# Side-chain changes in a minibinder against a bacterial hemerythrin-like protein

The binder covered a largely helical surface on its target, a bacterial hemerythrin-like domain-containing protein. Methionine, alanine, valine and isoleucine gave this surface a nonpolar patch, accompanied by arginines, histidines and acidic residues. All structures and outcomes described here are computed predictions, plausible but not verified by measurement.

Target sequence: MKIFEALRKDHDVQRDLMDTLLNTSGKSEQRVLAFSQLKDALERHALAEERYFYAPLMKSDKMVDPSRHAISEHHEIDEMIEKLDATDMSSSAWLAHMKSLQHLVLHHLDDEEQQFFQMAGKVLNETQKDTLATRYRQEMREQQSA

Starting binder sequence: NLLKEIEAQKERIRKDKELFMILLKRANGNPSEEDKIVLGYVFKGLIREYKKYVRLVIERAKRRQ

Predicted structure:
Amino acid sequence: MKIFEALRKDHDVQRDLMDTLLNTSGKSEQRVLAFSQLKDALERHALAEERYFYAPLMKSDKMVDPSRHAISEHHEIDEMIEKLDATDMSSSAWLAHMKSLQHLVLHHLDDEEQQFFQMAGKVLNETQKDTLATRYRQEMREQQSA
Amino acid sequence: NLLKEIEAQKERIRKDKELFMILLKRANGNPSEEDKIVLGYVFKGLIREYKKYVRLVIERAKRRQ
């Protein structure tokens, strides 16, 4: 499995969890569990991606600005999660904030998969793609067990 | 095991420091507002990882008694 496939697989988990959440109502057991799973998936992915994808890519001057902007979007996502944590999960405001989070995350994932991956593919050789995938996947497993 | 977890945590800190230094070097001389936001985000994360590291080292010390 190469790095782009590994990242896209985890992106799809995030998409599925957000879809599940938007089909829940009130403070149901399903909503509570899926939101906990989404927060965990987003946090683990962002950290592993920053450490083992963005940081190595920034050795190339061309990747510095795109990577910095992507990290800025990770910050925006964290702030939206904090807002959701501070909002009554049964309220209509919570659902509105969750729709906003979905929009932000989908925009980030789509831009990354379309433009960012293409740029990254031009600066990474096949050995680098294998090494990054191995380290990224190891980090994701290690974070999950903690 | 705990020793593997400590080594993994040291590597996370190393990677986060590397990222911070890259971003700091890029912003050197004239940081934008985005530069400041991203530097702050990464720095906050680095502090959190050091706190986790300290907790792991204390746990190791307790187990070695």
């Amino acid at each position: 499995m190469k790095i782009f496939e590994a990242l896209r697989k985890d992106h799809d988990v995030q998409r599925d969890l957000m879809d599940t959440l938007l089909n829940t109502s009130g403070k149901s057991e399903q909503r509570v569990l899926a939101f906990s799973q989404l927060k965990d998936a987003l946090e683990r992915h962002a950290l592993a991606e920053e450490r083992y994808f963005y940081a190595p890519l920034m050795k190339s001057d061309k990747m510095v600005d795109p990577s910095r902007h992507a990290i800025s979007e990770h910050h925006e996502i964290d702030e939206m999660i904090e807002k959701l944590d501070a909002t009554d999960m049964s309220s209509s405001a919570w659902l509105a904030h969750m729709k906003s989070l979905q929009h932000l995350v989908l925009h980030h994932l789509d831009d990354e998969e379309q433009q960012f991956f293409q740029m990254a593919g031009k600066v990474l050789n096949e050995t680098q793609k294998d090494t990054l995938a191995t380290r990224y996947r190891q980090e994701m497993r290690e974070q999950q067990s903690a | 095991n705990l020793l593997k977890e400590i080594e993994a945590q040291k590597e996370r800190i190393r990677k986060d420091k590397e990222l911070f230094m890259i971003l700091l070097k890029r912003a050197n001389g004239n940081p934008s507002e985005e530069d400041k936001i991203v530097l702050g985000y990464v720095f906050k994360g680095l502090i959190r990882e050091y706190k986790k590291y300290v907790r792991l080292v204390i746990e190791r010390a307790k187990r070695r008694q």

The 65-residue binder met the target with two helices. Each variant was made from, and compared with, the working design, meaning the best design up to that point.

## Arginine in place of Leu23

Given arginine in place of Leu23, in the binder's first helix, the variant was expected to fall far short of the working design in binding. Leucine had rested against the target's Met58. Arginine instead formed a salt bridge with target Glu50, and the binder sat differently, perhaps because a charged group suited the original location poorly. Leu23 stayed.

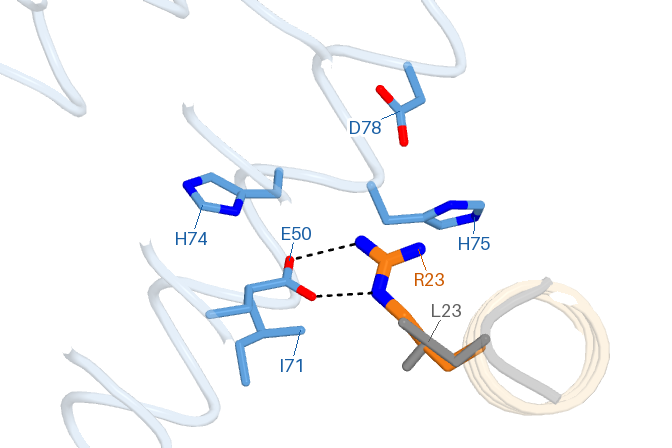
Arginine (orange) in place of Leu23 (gray), with the old binder laid onto the new pose and target residues, including Glu50 and Ile71, in blue. The close-ups each come from a single predicted structure, whose polar contacts are dashed; the text counts only contacts that most of the models share.

## Asparagine in place of Glu34

This variant had asparagine in place of Glu34, in the second helix. The predicted outcome was a large loss of affinity. Glutamate had paired with the target's Arg68, hydrogen-bonded to its His69 and touched its Ser72. The variant had no reliable binding position, suggesting that a shorter, neutral amide could not do the same work. Glu34 was kept.

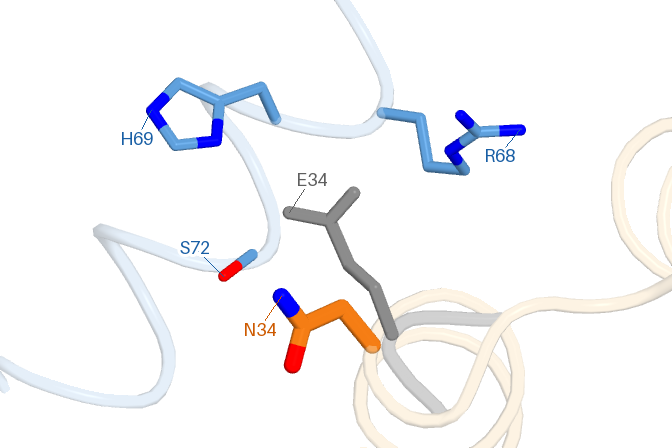
Asparagine in place of Glu34, laid onto the earlier pose beside target Arg68, His69 and Ser72.

## Lysine in place of Arg26, isoleucine in place of Tyr41

Binding was modelled with lysine in place of Arg26 and isoleucine in place of Tyr41, and the result was a large loss. Arg26, in the first helix, had touched target Val64. Tyr41, in the second, had hydrogen-bonded to the target's Glu50 and lain against its Ile71, His74 and His75. No dependable complex emerged. Losing the ring was a plausible cause, but the two changes could not be separated, and both were dropped.

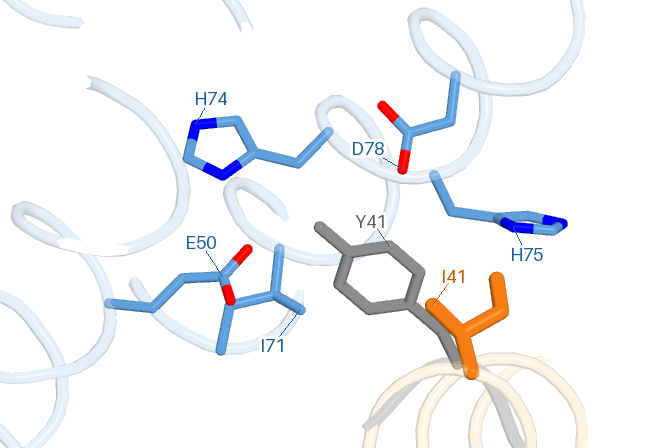
Isoleucine in place of Tyr41, laid onto the earlier pose near target Glu50, Ile71, His74 and His75.

## Aspartate in place of Glu49

With aspartate in place of Glu49, the variant was expected to bind far less well than the working design. This second-helix glutamate had formed a salt bridge with target Arg51. Aspartate preserved the charge but was one carbon shorter, and the binder could no longer be placed with confidence, so reach may have mattered. Glu49 remained.

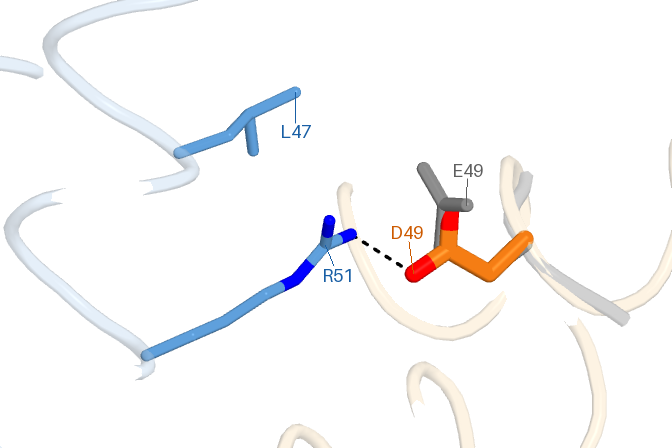
Aspartate in place of Glu49, with target Leu47 and Arg51.

## Leucine in place of Ile22, aspartate in place of Leu23

The first helix received leucine in place of Ile22 and aspartate in place of Leu23. The predicted outcome was a gain of affinity. Leu22 kept the contact with target Met58 and also reached target Ala55. Asp23 gave up that methionine for a salt bridge and a backbone hydrogen bond with target Arg68. Either the broader packing or the new charge pair could have helped, and both changes entered the working design.

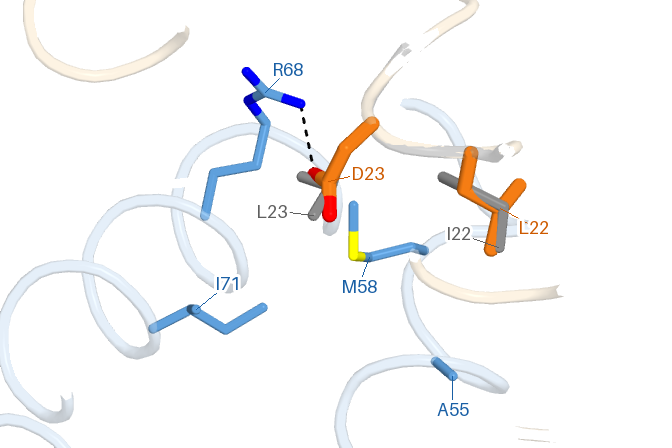
Leucine in place of Ile22 and aspartate in place of Leu23, with target Ala55, Met58 and Arg68.

## Aspartate in place of Tyr41

When binding was computed for aspartate in place of Tyr41, the result was a large loss, with no trustworthy arrangement of the two proteins. Aspartate probably could not cover the target's Ile71, His74 and His75 as the ring had, and its charge may have repelled target Glu50. Tyrosine was retained.

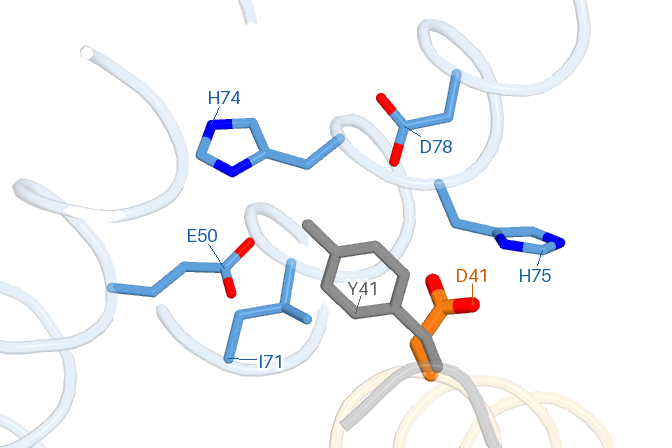
Aspartate in place of Tyr41, with target Glu50, Ile71, His74, His75 and Asp78.

## Leucine in place of Ala8, glycine in place of Leu19

Given leucine in place of Ala8 and glycine in place of Leu19, both in the first helix, the variant was expected to trail the working design by a wide margin. Leu8 settled against target Glu142, which alanine had only grazed. Gly19, however, made no lasting contact where leucine had met target Ala55 and Ile71. Glycine removes packing surface and tends to destabilize helices, making it the likelier cause, though it was not tried alone. Neither change was kept.

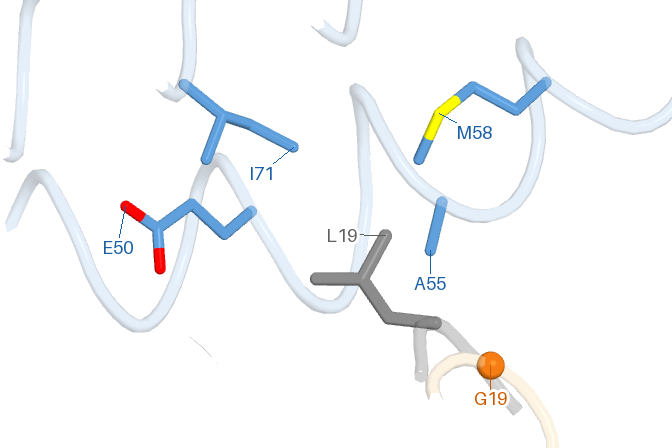
Glycine in place of Leu19, with target Glu50, Ala55, Met58 and Ile71.

## Alanine in place of Lys15

Here the first helix carried alanine in place of Lys15. The prediction was essentially unchanged affinity. Alanine still touched the target's Arg51 and Tyr52 but lacked lysine's hydrogen bond to the backbone of that arginine. Lysine's charged tip therefore seemed to offer little net benefit. The working design stayed as it was.

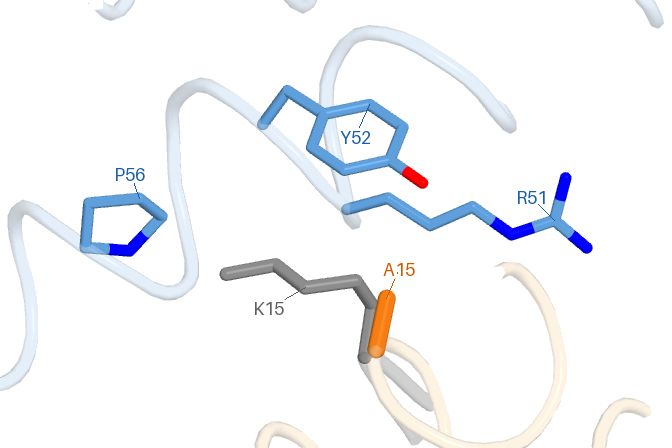
Alanine in place of Lys15, with target Arg51, Tyr52 and Pro56.

## Methionine in place of Asp23, phenylalanine in place of Tyr41

Binding was modelled for methionine in place of Asp23 together with phenylalanine in place of Tyr41, and it fell far below that of the working design. The salt bridge from position 23 to target Arg68 and the hydrogen bond from position 41 to target Glu50 were gone, and the binder shifted. Met23 only brushed that glutamate, while Phe41 lay on target Met58 and Val64. Either lost bond might have helped orient the binder. Both changes were discarded.

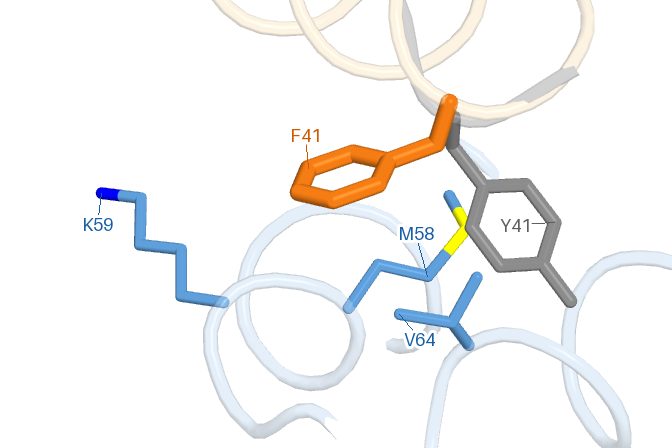
Phenylalanine in place of Tyr41, with the old binder laid onto the new pose near target Met58, Lys59 and Val64.

## Isoleucine in place of Lys15

With isoleucine in place of Lys15, the variant was expected to surpass the working design in binding. Like alanine, isoleucine lost the backbone hydrogen bond while staying against target Arg51 and Tyr52. Its larger nonpolar surface may have fitted the arginine's stem and the tyrosine's ring better. Elsewhere, binder Lys44 gained a salt bridge with target Glu82, while binder Glu18 lost one with target Lys59. Ile15 was carried forward.

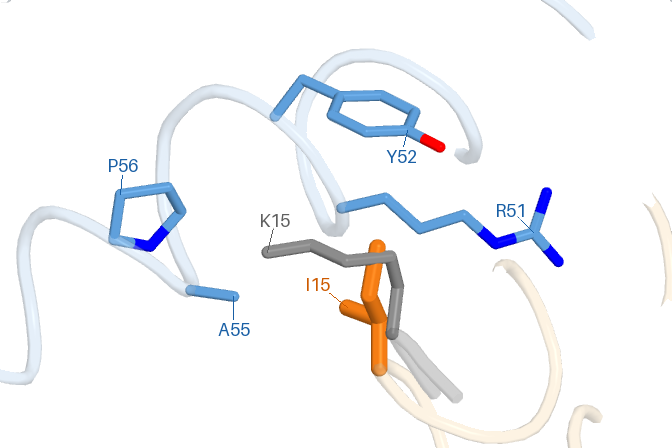
Isoleucine in place of Lys15, with target Arg51, Tyr52, Ala55 and Pro56.

## Methionine in place of Asp35

The change was methionine in place of Asp35, in the second helix. The predicted outcome was a steep drop in affinity. Methionine lay against target Arg68 but could not reproduce aspartate's salt bridge to it, and binder Arg26 lost its contacts with target Asp65 and Arg68. Packing alone was apparently a poor substitute for the charge pair, and Asp35 stayed.

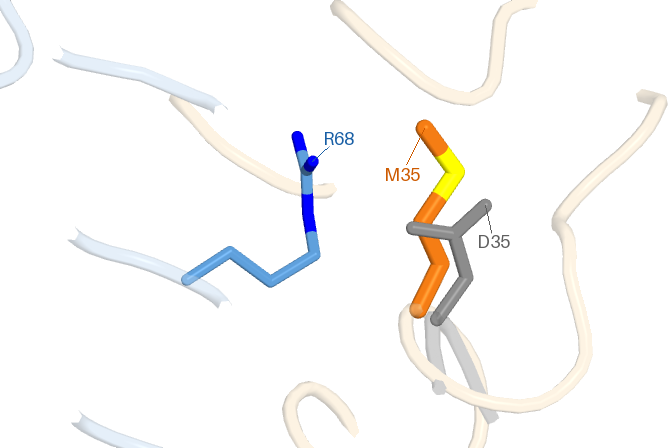
Methionine in place of Asp35, with target Arg68.

## Phenylalanine in place of Tyr41

Binding was computed for phenylalanine in place of Tyr41, this time alone, and the result was a large loss. The ring still met the target's Ile71, His74 and His75 and also touched its Asp78, but the hydrogen bond and packing with target Glu50 disappeared. Since the two side chains differ only by a hydroxyl, this pointed to that group as an important anchor. Tyr41 was kept.

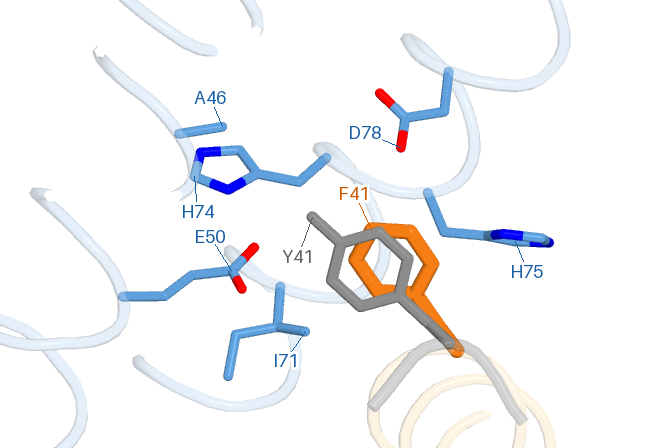
Phenylalanine in place of Tyr41, with target Glu50, Ile71, His74, His75 and Asp78.

## Aspartate in place of Arg12

Given aspartate in place of Arg12, in the first helix, the variant was expected to bind much more weakly than the working design. Arginine had formed salt bridges with target Glu139 and Glu142, despite lying near the target's positive Arg51. Aspartate paired with that arginine but lost the glutamate bridges and put a negative charge beside target Glu139. Relieving one repulsion seemingly cost more than it returned, and Arg12 remained.

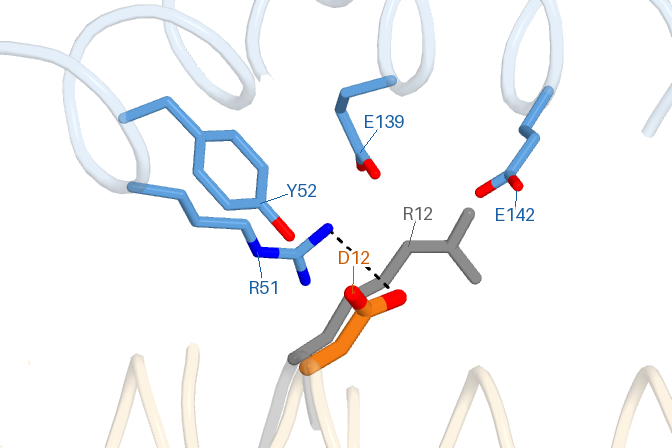
Aspartate in place of Arg12, with target Arg51, Glu139 and Glu142.

## Leucine in place of Asp23

This variant had leucine in place of Asp23, the residue found there at the start. The predicted outcome was higher affinity. Leucine traded the salt bridge with target Arg68 for packing against that residue and target Met58, while binder Glu34 regained its own bridge to the arginine. Nonpolar contact thus appeared preferable when other acids could meet the charge. This also hinted that Leu22 had driven the earlier paired gain. Leu23 joined the working design.

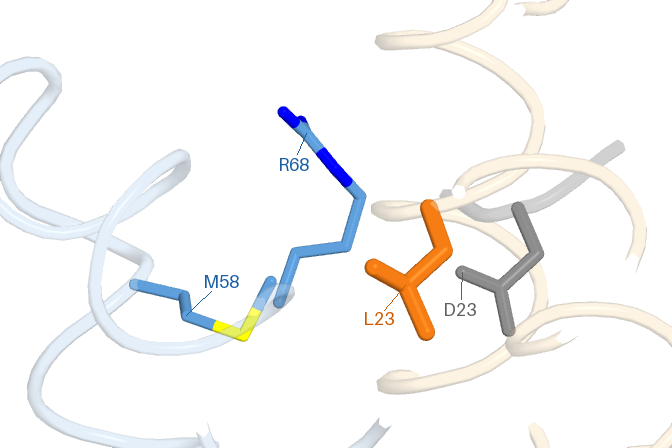
Leucine in place of Asp23, with target Met58 and Arg68.

## Histidine in place of Val38

When binding was modelled for histidine in place of Val38, in the second helix, the result was a large loss. Valine had nestled among the target's Arg68, Ile71 and Ser72, whereas histidine touched only the serine. Binder Glu34 also lost its bonds to target Arg68 and His69, suggesting that the bulkier, more polar ring disturbed its surroundings. Val38 stayed.

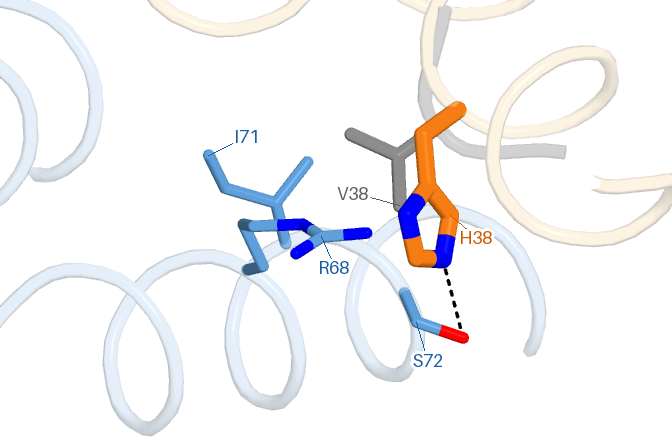
Histidine in place of Val38, with target Arg68, Ile71 and Ser72.

## Tyrosine in place of Arg12

With tyrosine in place of Arg12, the variant was expected to fall far short of the working design. Tyrosine preserved packing with target Arg51 and Glu139 and hydrogen-bonded to the latter, but the salt bridges to target Glu139 and Glu142 were lost. As with aspartate, the missing positive charge was the likely reason, and the change was set aside.

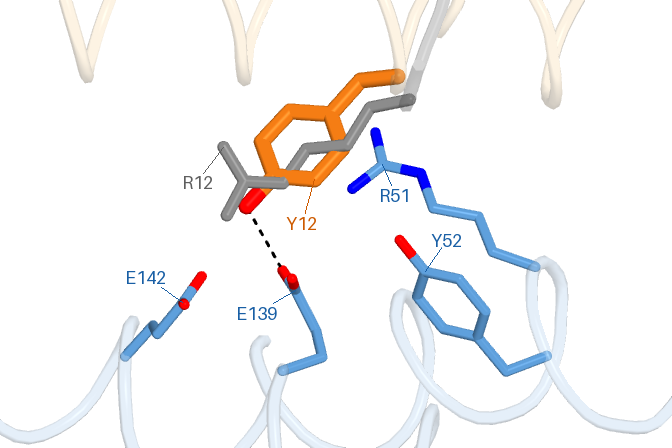
Tyrosine in place of Arg12, with target Arg51, Glu139 and Glu142.

## The resulting design and the target's preferences

The best design overall: NLLKEIEAQKERIRIDKELFMLLLKRANGNPSEEDKIVLGYVFKGLIREYKKYVRLVIERAKRRQ

It differed from the start only by isoleucine in place of Lys15 and leucine in place of Ile22. It was predicted to bind far better, and its interface was modelled with confidence.

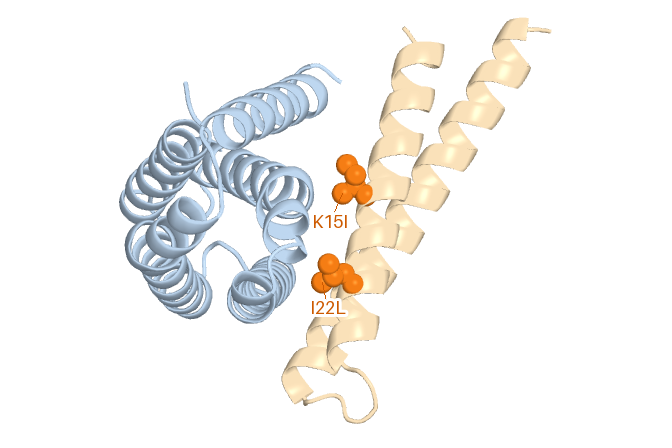
The whole final complex, with the target pale blue, the binder pale orange, and the binder's Ile15 and Leu22 as orange spheres.

Along the binder's first helix, the predictions favored nonpolar side chains: isoleucine at 15 against target Arg51 and Tyr52, and leucines at 19, 22 and 23 around target Met58. On the second helix, they favored a compact valine at 38 and tyrosine at 41, with its ring against target Ile71, His74 and His75 and its hydroxyl bonded to target Glu50.

Around this packing, they favored complementary charges: binder Arg12 for target Glu139 and Glu142, binder Glu34 and Asp35 for target Arg68, and binder Glu49 for target Arg51. Binder Asp16 also paired with target Arg51 but was never varied.

The predictions argued against removing the charge at 12, 34 or 35, shortening the acid at 49, placing a charge at 23 or histidine at 38, and, less certainly, putting glycine at 19. Even changes that looked conservative were predicted to be costly when they shortened or removed a group that bonded to the target.